Researcher: The target is an XRE-family HTH domain transcriptional regulator from Actinomycetes.

Target sequence: MAGERSLADRLNHLFARYTARSGQEYSNEHVAAAIADTGVTISQSYIWQLRKGKKDNPTFKHLQALAGFFGVPVSYFFDDEVTDRVDQQLETLRDQRSRLDEIASRSEAQLMAMRAGELSPDRRRLVMELLDVVYRQEQAERREGR

Starting minibinder: SDGGYTPEELEQLKQLLLFMFDIAEPHVEYLANNTKTKELKSIYQELKRVIQKLKKQLEKEPTTLKTIELFGFMAKVIMKANFPGFDD

The two are predicted to dock like this:
Amino acid sequence: MAGERSLADRLNHLFARYTARSGQEYSNEHVAAAIADTGVTISQSYIWQLRKGKKDNPTFKHLQALAGFFGVPVSYFFDDEVTDRVDQQLETLRDQRSRLDEIASRSEAQLMAMRAGELSPDRRRLVMELLDVVYRQEQAERREGR
Amino acid sequence: SDGGYTPEELEQLKQLLLFMFDIAEPHVEYLANNTKTKELKSIYQELKRVIQKLKKQLEKEPTTLKTIELFGFMAKVIMKANFPGFDD
């Protein structure tokens, strides 16, 4: 029973779907640094070896850290059923993105045309909280030259 | 009310939105850990908490077109601000 899907294949699929703000894939160095900030040491050279298929037996702690960075269950890397479901969700998201954008645009237009008082108080707080933090993020990023 | 979407389609869209929040949260934490200033780090940490609140609220919501519209808008705001190259 050959596993046709290597760890490298699964990991590279994740890198291909996640991009930095620059529009480029995250470098192995950036991923290693982010994982190190969570208390798990993994070198960018080791990530490169995993992605090239030169190493294929990471520790479970390294797998947990990689999974956490990409937001997938750790079983993504070794359970074909989980891999298939996550990859299908990513593909479905790609296929449905225009539909989601259209649906989301309806709410944006409604919020601009209708006053926020038509939302429940809980929903209104969430919308206002999000818009406020993203506004502050954008202003702070401009000051940093980002 | 449902705008011509079946309940199954709406549920699939809800699961996609939950999936988007699930991937955005650790990514925003990454941004927080790789910024130079305390101000921007604090803002990213706050955004992470907002994403957590959105996910929890969406999990409780009935699966309706209005729910998908609102949370779809909020997911789009997050992704555009933090993942400009995602699925381009």

Modeller: All structures and binding effects here are computed predictions, not laboratory measurements.

Researcher: What does valine in place of Met20 do in the binder's first helix?

Modeller: It is predicted to be tolerated, without any gain. The shorter, branched side chain rests against target Leu93 as methionine does, which may be all this position needs. The starting design remains the template, the best design so far on which each swap is made.

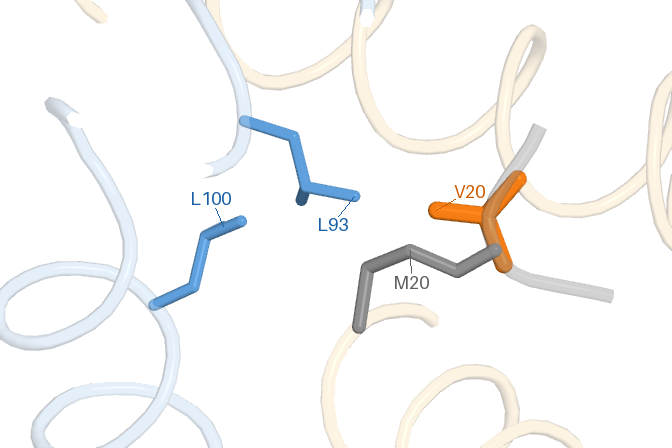
Valine in place of Met20 near target Leu93 and Leu100, with the old side chain gray, the new one orange and target residues blue. The close-ups each come from a single predicted structure, whose polar contacts are dashed; only those that persist from model to model count as bonds in the text.

Researcher: And asparagine in place of Glu9, in the same helix?

Modeller: Predicted binding is about the same, so the template stands. Either residue only grazes target Arg99, so removing the negative charge probably costs little.

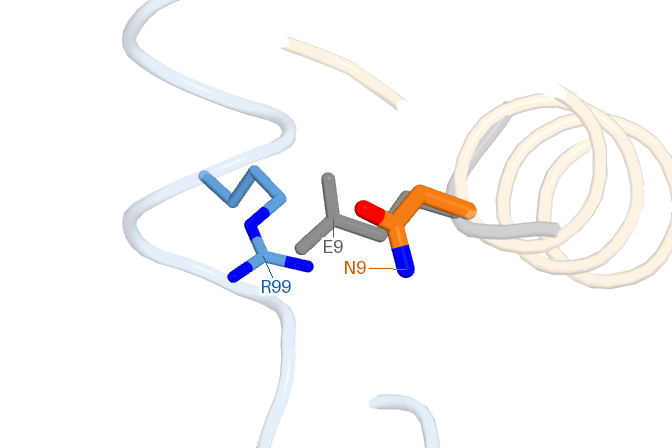
Asparagine in place of Glu9 beside target Arg99, with the old binder overlaid on the new pose.

Researcher: What about serine in place of Thr37, in the loop after that helix?

Modeller: Affinity is expected to hold steady. Threonine hydrogen-bonds to target Glu144, while serine keeps the contact without the bond. The template retains threonine.

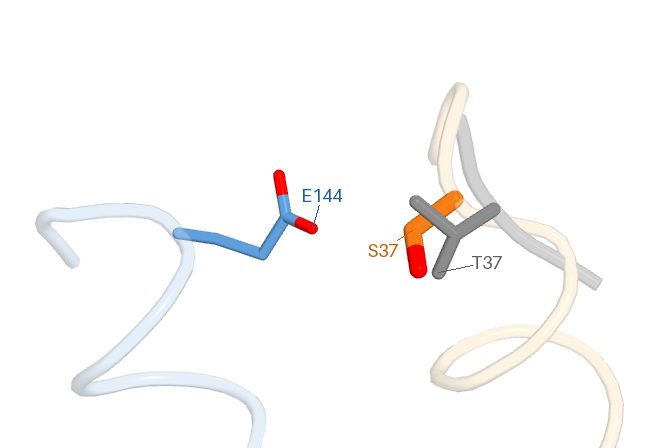
Serine in place of Thr37 beside target Glu144.

Researcher: How does phenylalanine in place of Asp87 fare, in the binder's tail?

Modeller: This variant is predicted to bind better and becomes the template. Aspartate hardly reaches target Arg17 and Arg97, whereas the ring lies against Arg97, whose long side chain and flat end can suit an aromatic partner.

Elsewhere, binder Lys76 gains a salt bridge to target Asp101 and binder Phe83 meets target Phe70, while binder Leu65 and Leu70 lose their packing against target Ile103 and Val127, respectively. The benefit may come partly from this wider adjustment.

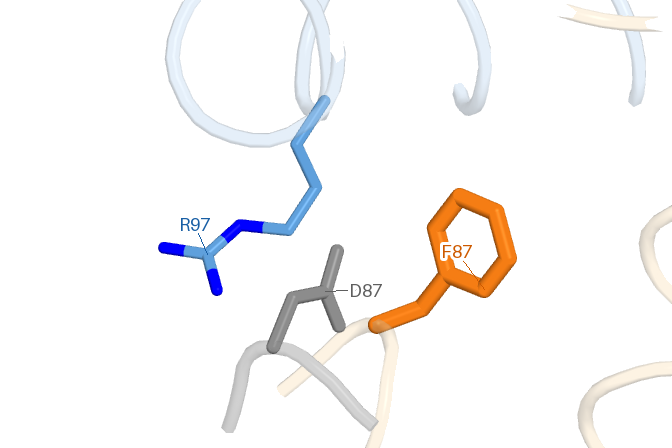
Phenylalanine in place of Asp87 beside target Arg97, with the old binder overlaid on the new pose.

Researcher: What happens with histidine in place of Leu16, in the first helix?

Modeller: That swap is predicted to be damaging and is not kept. Leucine nestles among target Thr92, Leu93, Gln96 and Leu100. Histidine loses Leu100, and binder Phe19 also parts from target Val86. A flat, polar ring probably fits this leucine-lined patch less well than an aliphatic side chain.

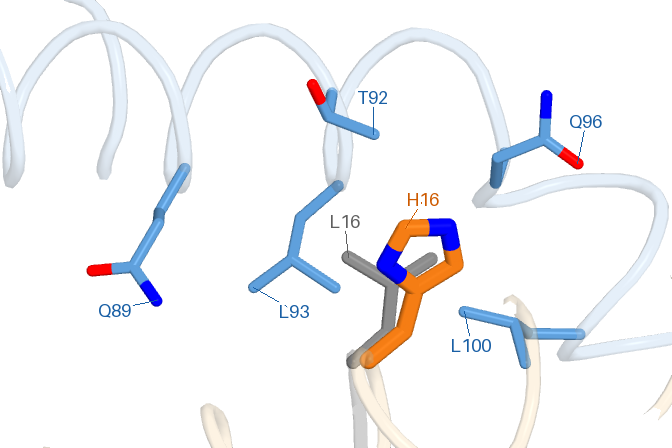
Histidine in place of Leu16 among target Gln89, Thr92, Leu93, Gln96 and Leu100.

Researcher: And lysine in place of His27, further along that helix?

Modeller: It is expected to enhance affinity greatly, and lysine joins Phe87 in the template. Histidine hydrogen-bonds to the backbone of target Gly68 and Phe69 and leans on Phe69. Lysine keeps only the interactions with Phe69, so the contacts alone do not explain so large a gain. Possibly its flexible, charged side chain better suits the backbone carbonyls exposed at the end of this target helix.

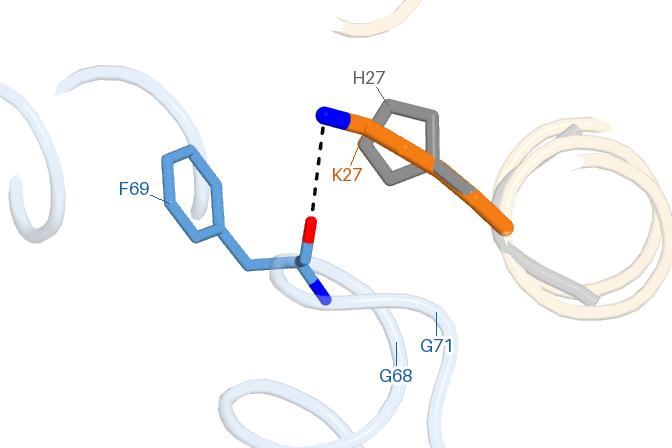
Lysine in place of His27 near target Gly68, Phe69 and Gly71.

Researcher: In the binder's third helix, what comes of leucine in place of Phe73?

Modeller: The variant is predicted to bind about equally well, so phenylalanine stays. The ring touches target Glu108, Leu111 and Leu131, while leucine sits against Ala104, Ser107 and Glu108. One patch of packing seems to substitute for another.

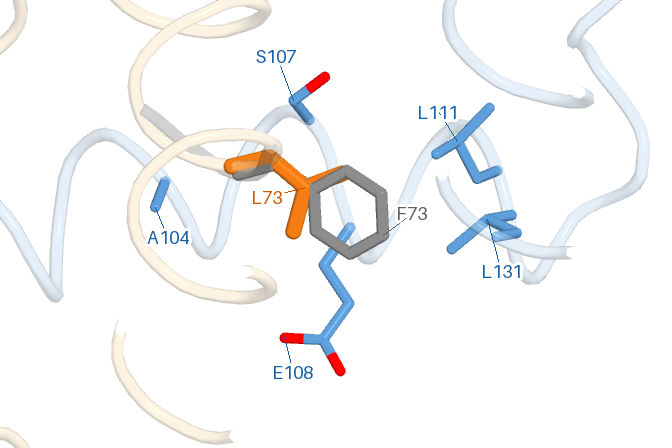
Leucine in place of Phe73 among target Ala104, Ser107, Glu108, Leu111 and Leu131.

Researcher: What about isoleucine in place of Glu69, a turn earlier?

Modeller: This step is predicted to be neutral and is not carried forward. The salt bridge to target Arg106 goes, but isoleucine still meets target Ile103 and adds packing and a backbone hydrogen bond with Ser107. Binder Leu13 and Ile68 also reach target Ile103, and binder Phe87 reaches target Leu100, perhaps offsetting the lost charge pair.

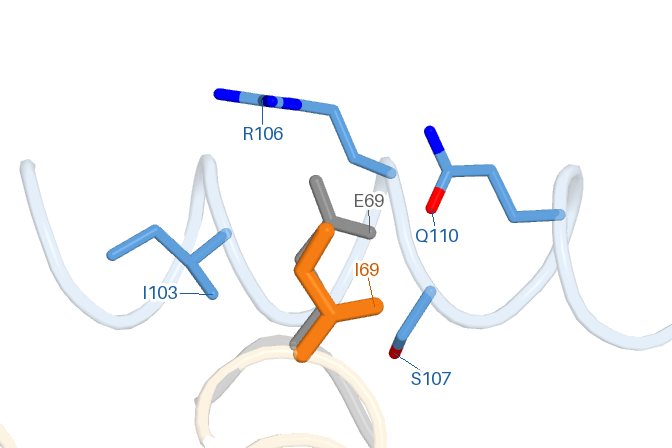
Isoleucine in place of Glu69 near target Ile103, Arg106, Ser107 and Gln110.

Researcher: And isoleucine in place of Leu65, near the start of that helix?

Modeller: No real change in affinity is expected. Leucine only skims target Arg106, and isoleucine settles against target Ile103, apparently too small an addition to matter. Leucine remains.

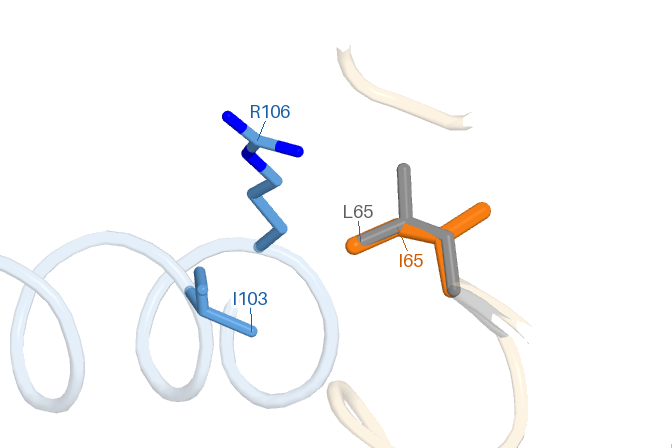
Isoleucine in place of Leu65 near target Ile103 and Arg106.

Researcher: At the helix's other end, what does serine in place of Ala81 do?

Modeller: It is predicted to be tolerated, leaving the template as it is. Alanine makes marginal contact with target Val134 and Gln137, and serine hydrogen-bonds to Gln137. That bond may only repay the cost of taking the hydroxyl out of water.

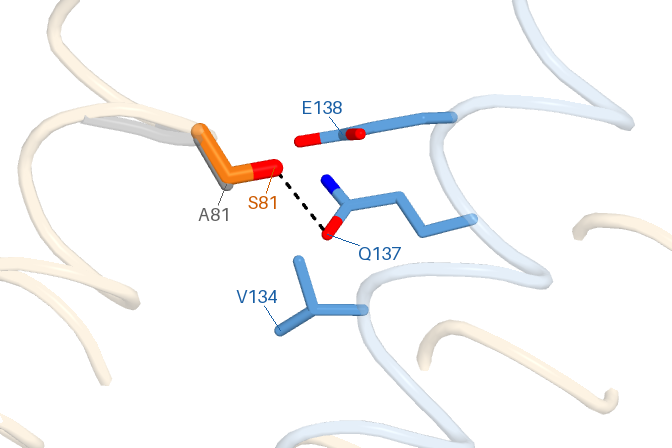
Serine in place of Ala81 near target Val134, Gln137 and Glu138.

Researcher: How about phenylalanine in place of Tyr30, in the first helix?

Modeller: Predicted binding stays level, and tyrosine is retained. Without the hydroxyl, the hydrogen bond to target Thr38 disappears. The ring still covers target Ala65 and Gly68 and now meets Ala34, Ile35 and Phe69. Binder Asn34 also gains a backbone hydrogen bond with target Arg146, and binder Thr35 bonds to target Glu144, so gains and losses may cancel.

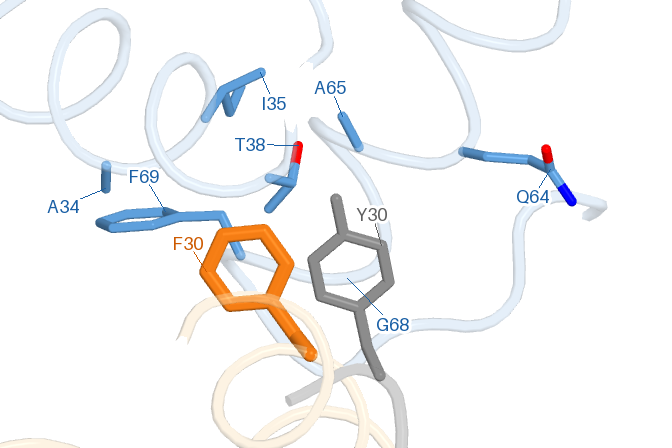
Phenylalanine in place of Tyr30 among target Ala34, Ile35, Thr38, Ala65, Gly68 and Phe69.

Researcher: And asparagine in place of Pro26, in the same helix?

Modeller: The swap is predicted to be advantageous and enters the template alongside Lys27 and Phe87. Proline simply rests on target Gly71, whereas asparagine also hydrogen-bonds to that loop residue's backbone. This bond may account for the gain, though removing a proline could also relax the helix.

Binder Tyr30 now touches target Gln64, and the tail shifts. Binder Pro84 exchanges contact with target Arg21 for a backbone hydrogen bond with target Tyr26, and binder Phe86 gives up a backbone bond with target Thr19 while meeting target Arg97.

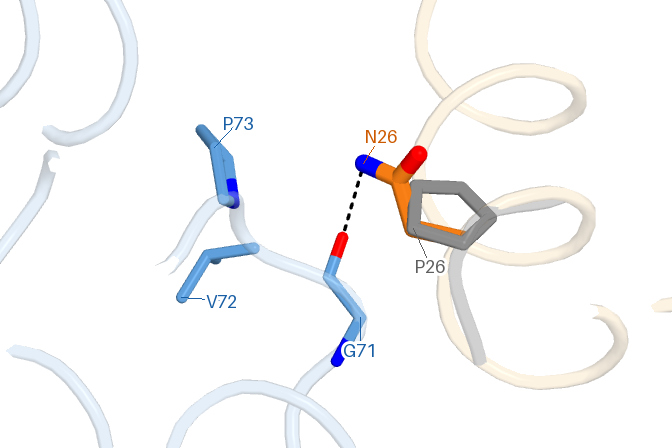
Asparagine in place of Pro26 near target Gly71, Val72 and Pro73.

Researcher: What follows from glutamate in place of Lys66, in the third helix?

Modeller: Affinity is expected to be much the same, so lysine stays. Lysine scarcely contacts target Gln110, while glutamate forms a salt bridge with target Arg123. Water competes for surface charges, which may explain why the pairing adds so little.

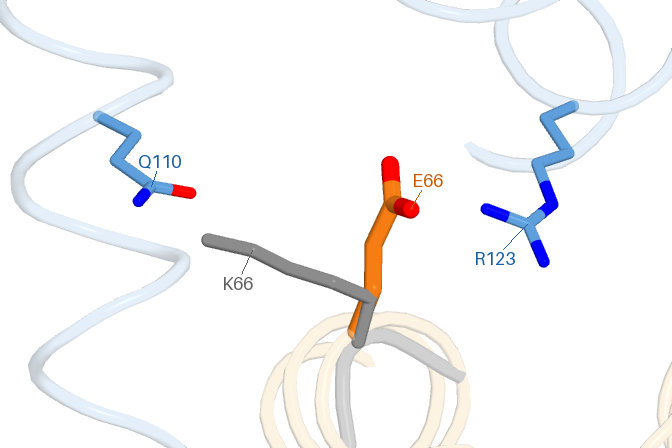
Glutamate in place of Lys66 near target Gln110 and Arg123.

Researcher: And glutamine in place of Glu46, in the second helix?

Modeller: This is predicted to bind neither better nor worse, and glutamate is kept. Both lie against target Val133. Glutamine removes a negative charge close to target Asp132, but turns the salt bridge with target Arg136 into a hydrogen bond. Less repulsion plausibly balances less attraction.

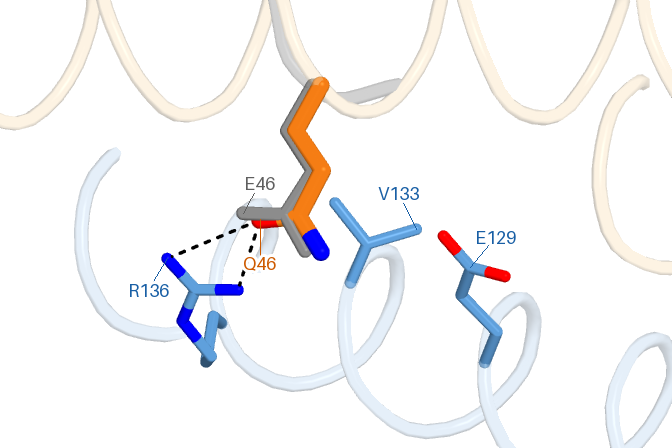
Glutamine in place of Glu46 near target Glu129, Val133 and Arg136.

Researcher: What does serine in place of Thr37 do on the current template?

Modeller: Again it is predicted to be tolerated, and it is not adopted. Here serine keeps the hydrogen bond to target Glu144 but loses the packing. Binder Glu39 picks up target Ala140 and binder Phe73 meets target Ala104, with no evident net effect.

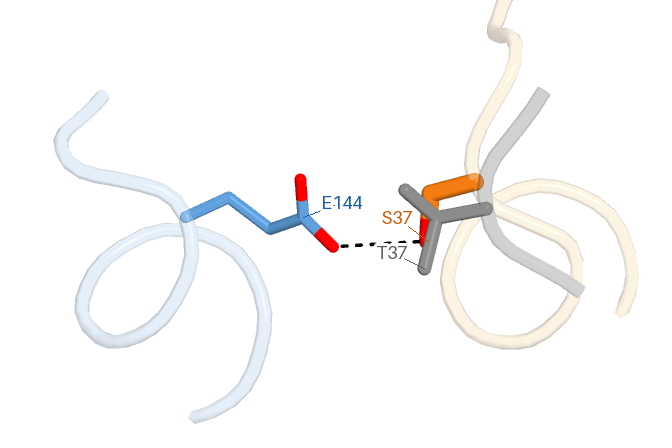
Serine in place of Thr37 next to target Glu144.

Researcher: How does glutamine in place of Glu69 fare?

Modeller: Expected affinity is essentially unchanged, as is the template. Glutamine stays against target Ile103 and loses target Arg106. As with isoleucine here, the salt bridge appears dispensable.

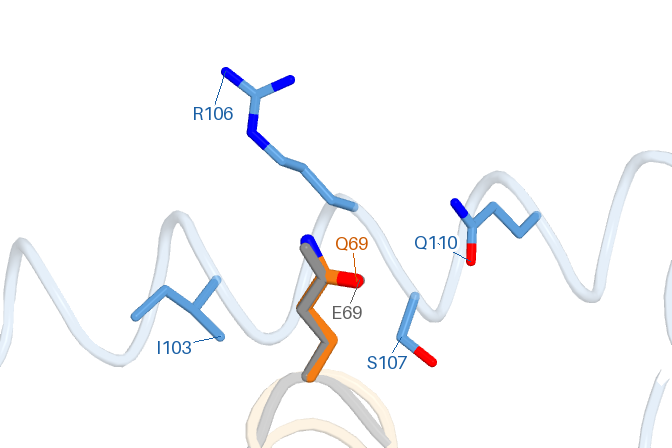
Glutamine in place of Glu69 near target Ile103, Arg106, Ser107 and Gln110.

Researcher: What about asparagine in place of Thr37?

Modeller: The step is predicted to be neutral, so threonine remains. Asparagine preserves both the hydrogen bond and the packing with target Glu144, suggesting that several small polar residues can serve in this loop.

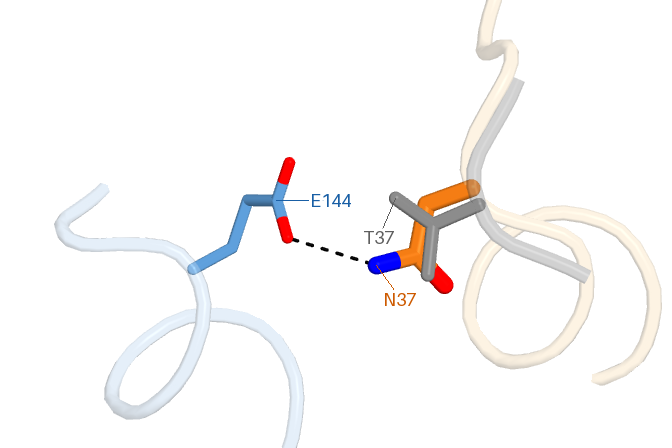
Asparagine in place of Thr37 beside target Glu144.

Researcher: And valine in place of Ile68, in the third helix?

Modeller: It is predicted to bind about as well, and isoleucine stays. Both side chains only brush target Ile103, so trimming a carbon probably removes little from the interface.

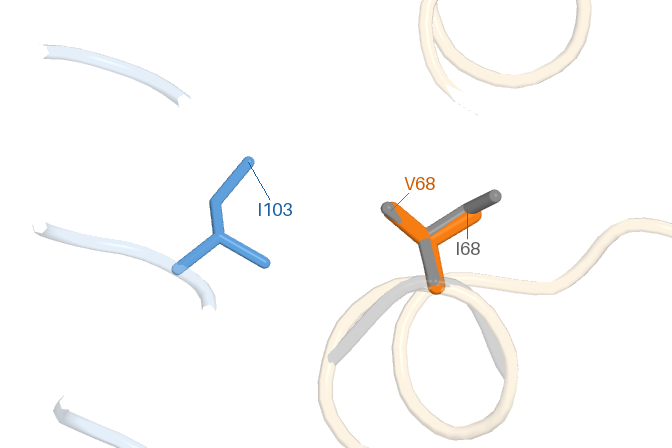
Valine in place of Ile68 beside target Ile103.

Researcher: Which design comes out best overall?

Modeller: The one with asparagine in place of Pro26, lysine in place of His27 and phenylalanine in place of Asp87. It is predicted to bind far better than the start, and its interface is modelled with confidence.

Its sequence: SDGGYTPEELEQLKQLLLFMFDIAENKVEYLANNTKTKELKSIYQELKRVIQKLKKQLEKEPTTLKTIELFGFMAKVIMKANFPGFFD

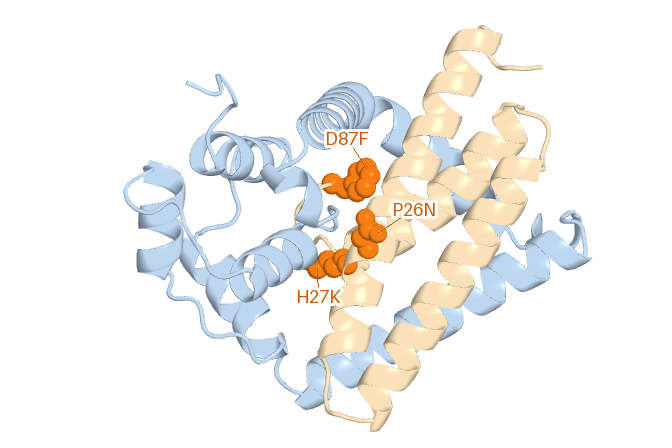
The whole final complex, with the target pale blue, the binder pale orange and side chains that differ from the start as orange spheres.

Researcher: So what does this target want from a binder?

Modeller: The predictions favor hydrogen-bond donors facing the target backbone at Phe69 and Gly71, above all lysine at binder position 27, along with asparagine at 26. They also favor phenylalanine over aspartate at 87, against target Arg97, and leucine at 16, against target Leu93 and Leu100.

Binder Val50, Leu54, Met74, Val77 and Ile78 cover the hydrophobic surface around target Leu130, flanked by salt bridges from binder Lys53 and Glu61 to target Glu129 and Arg123, though no swap tests these positions. There is latitude at binder position 37 for small polar residues, at 30 for tyrosine or phenylalanine, and at 73 for phenylalanine or leucine.

The predictions argue against histidine at binder position 16, where the surface seems to want a nonpolar side chain. They also give little reason to chase charge pairs at 46, 66 or 69, or a hydrogen bond at 81, since the swaps there leave expected affinity about where it is.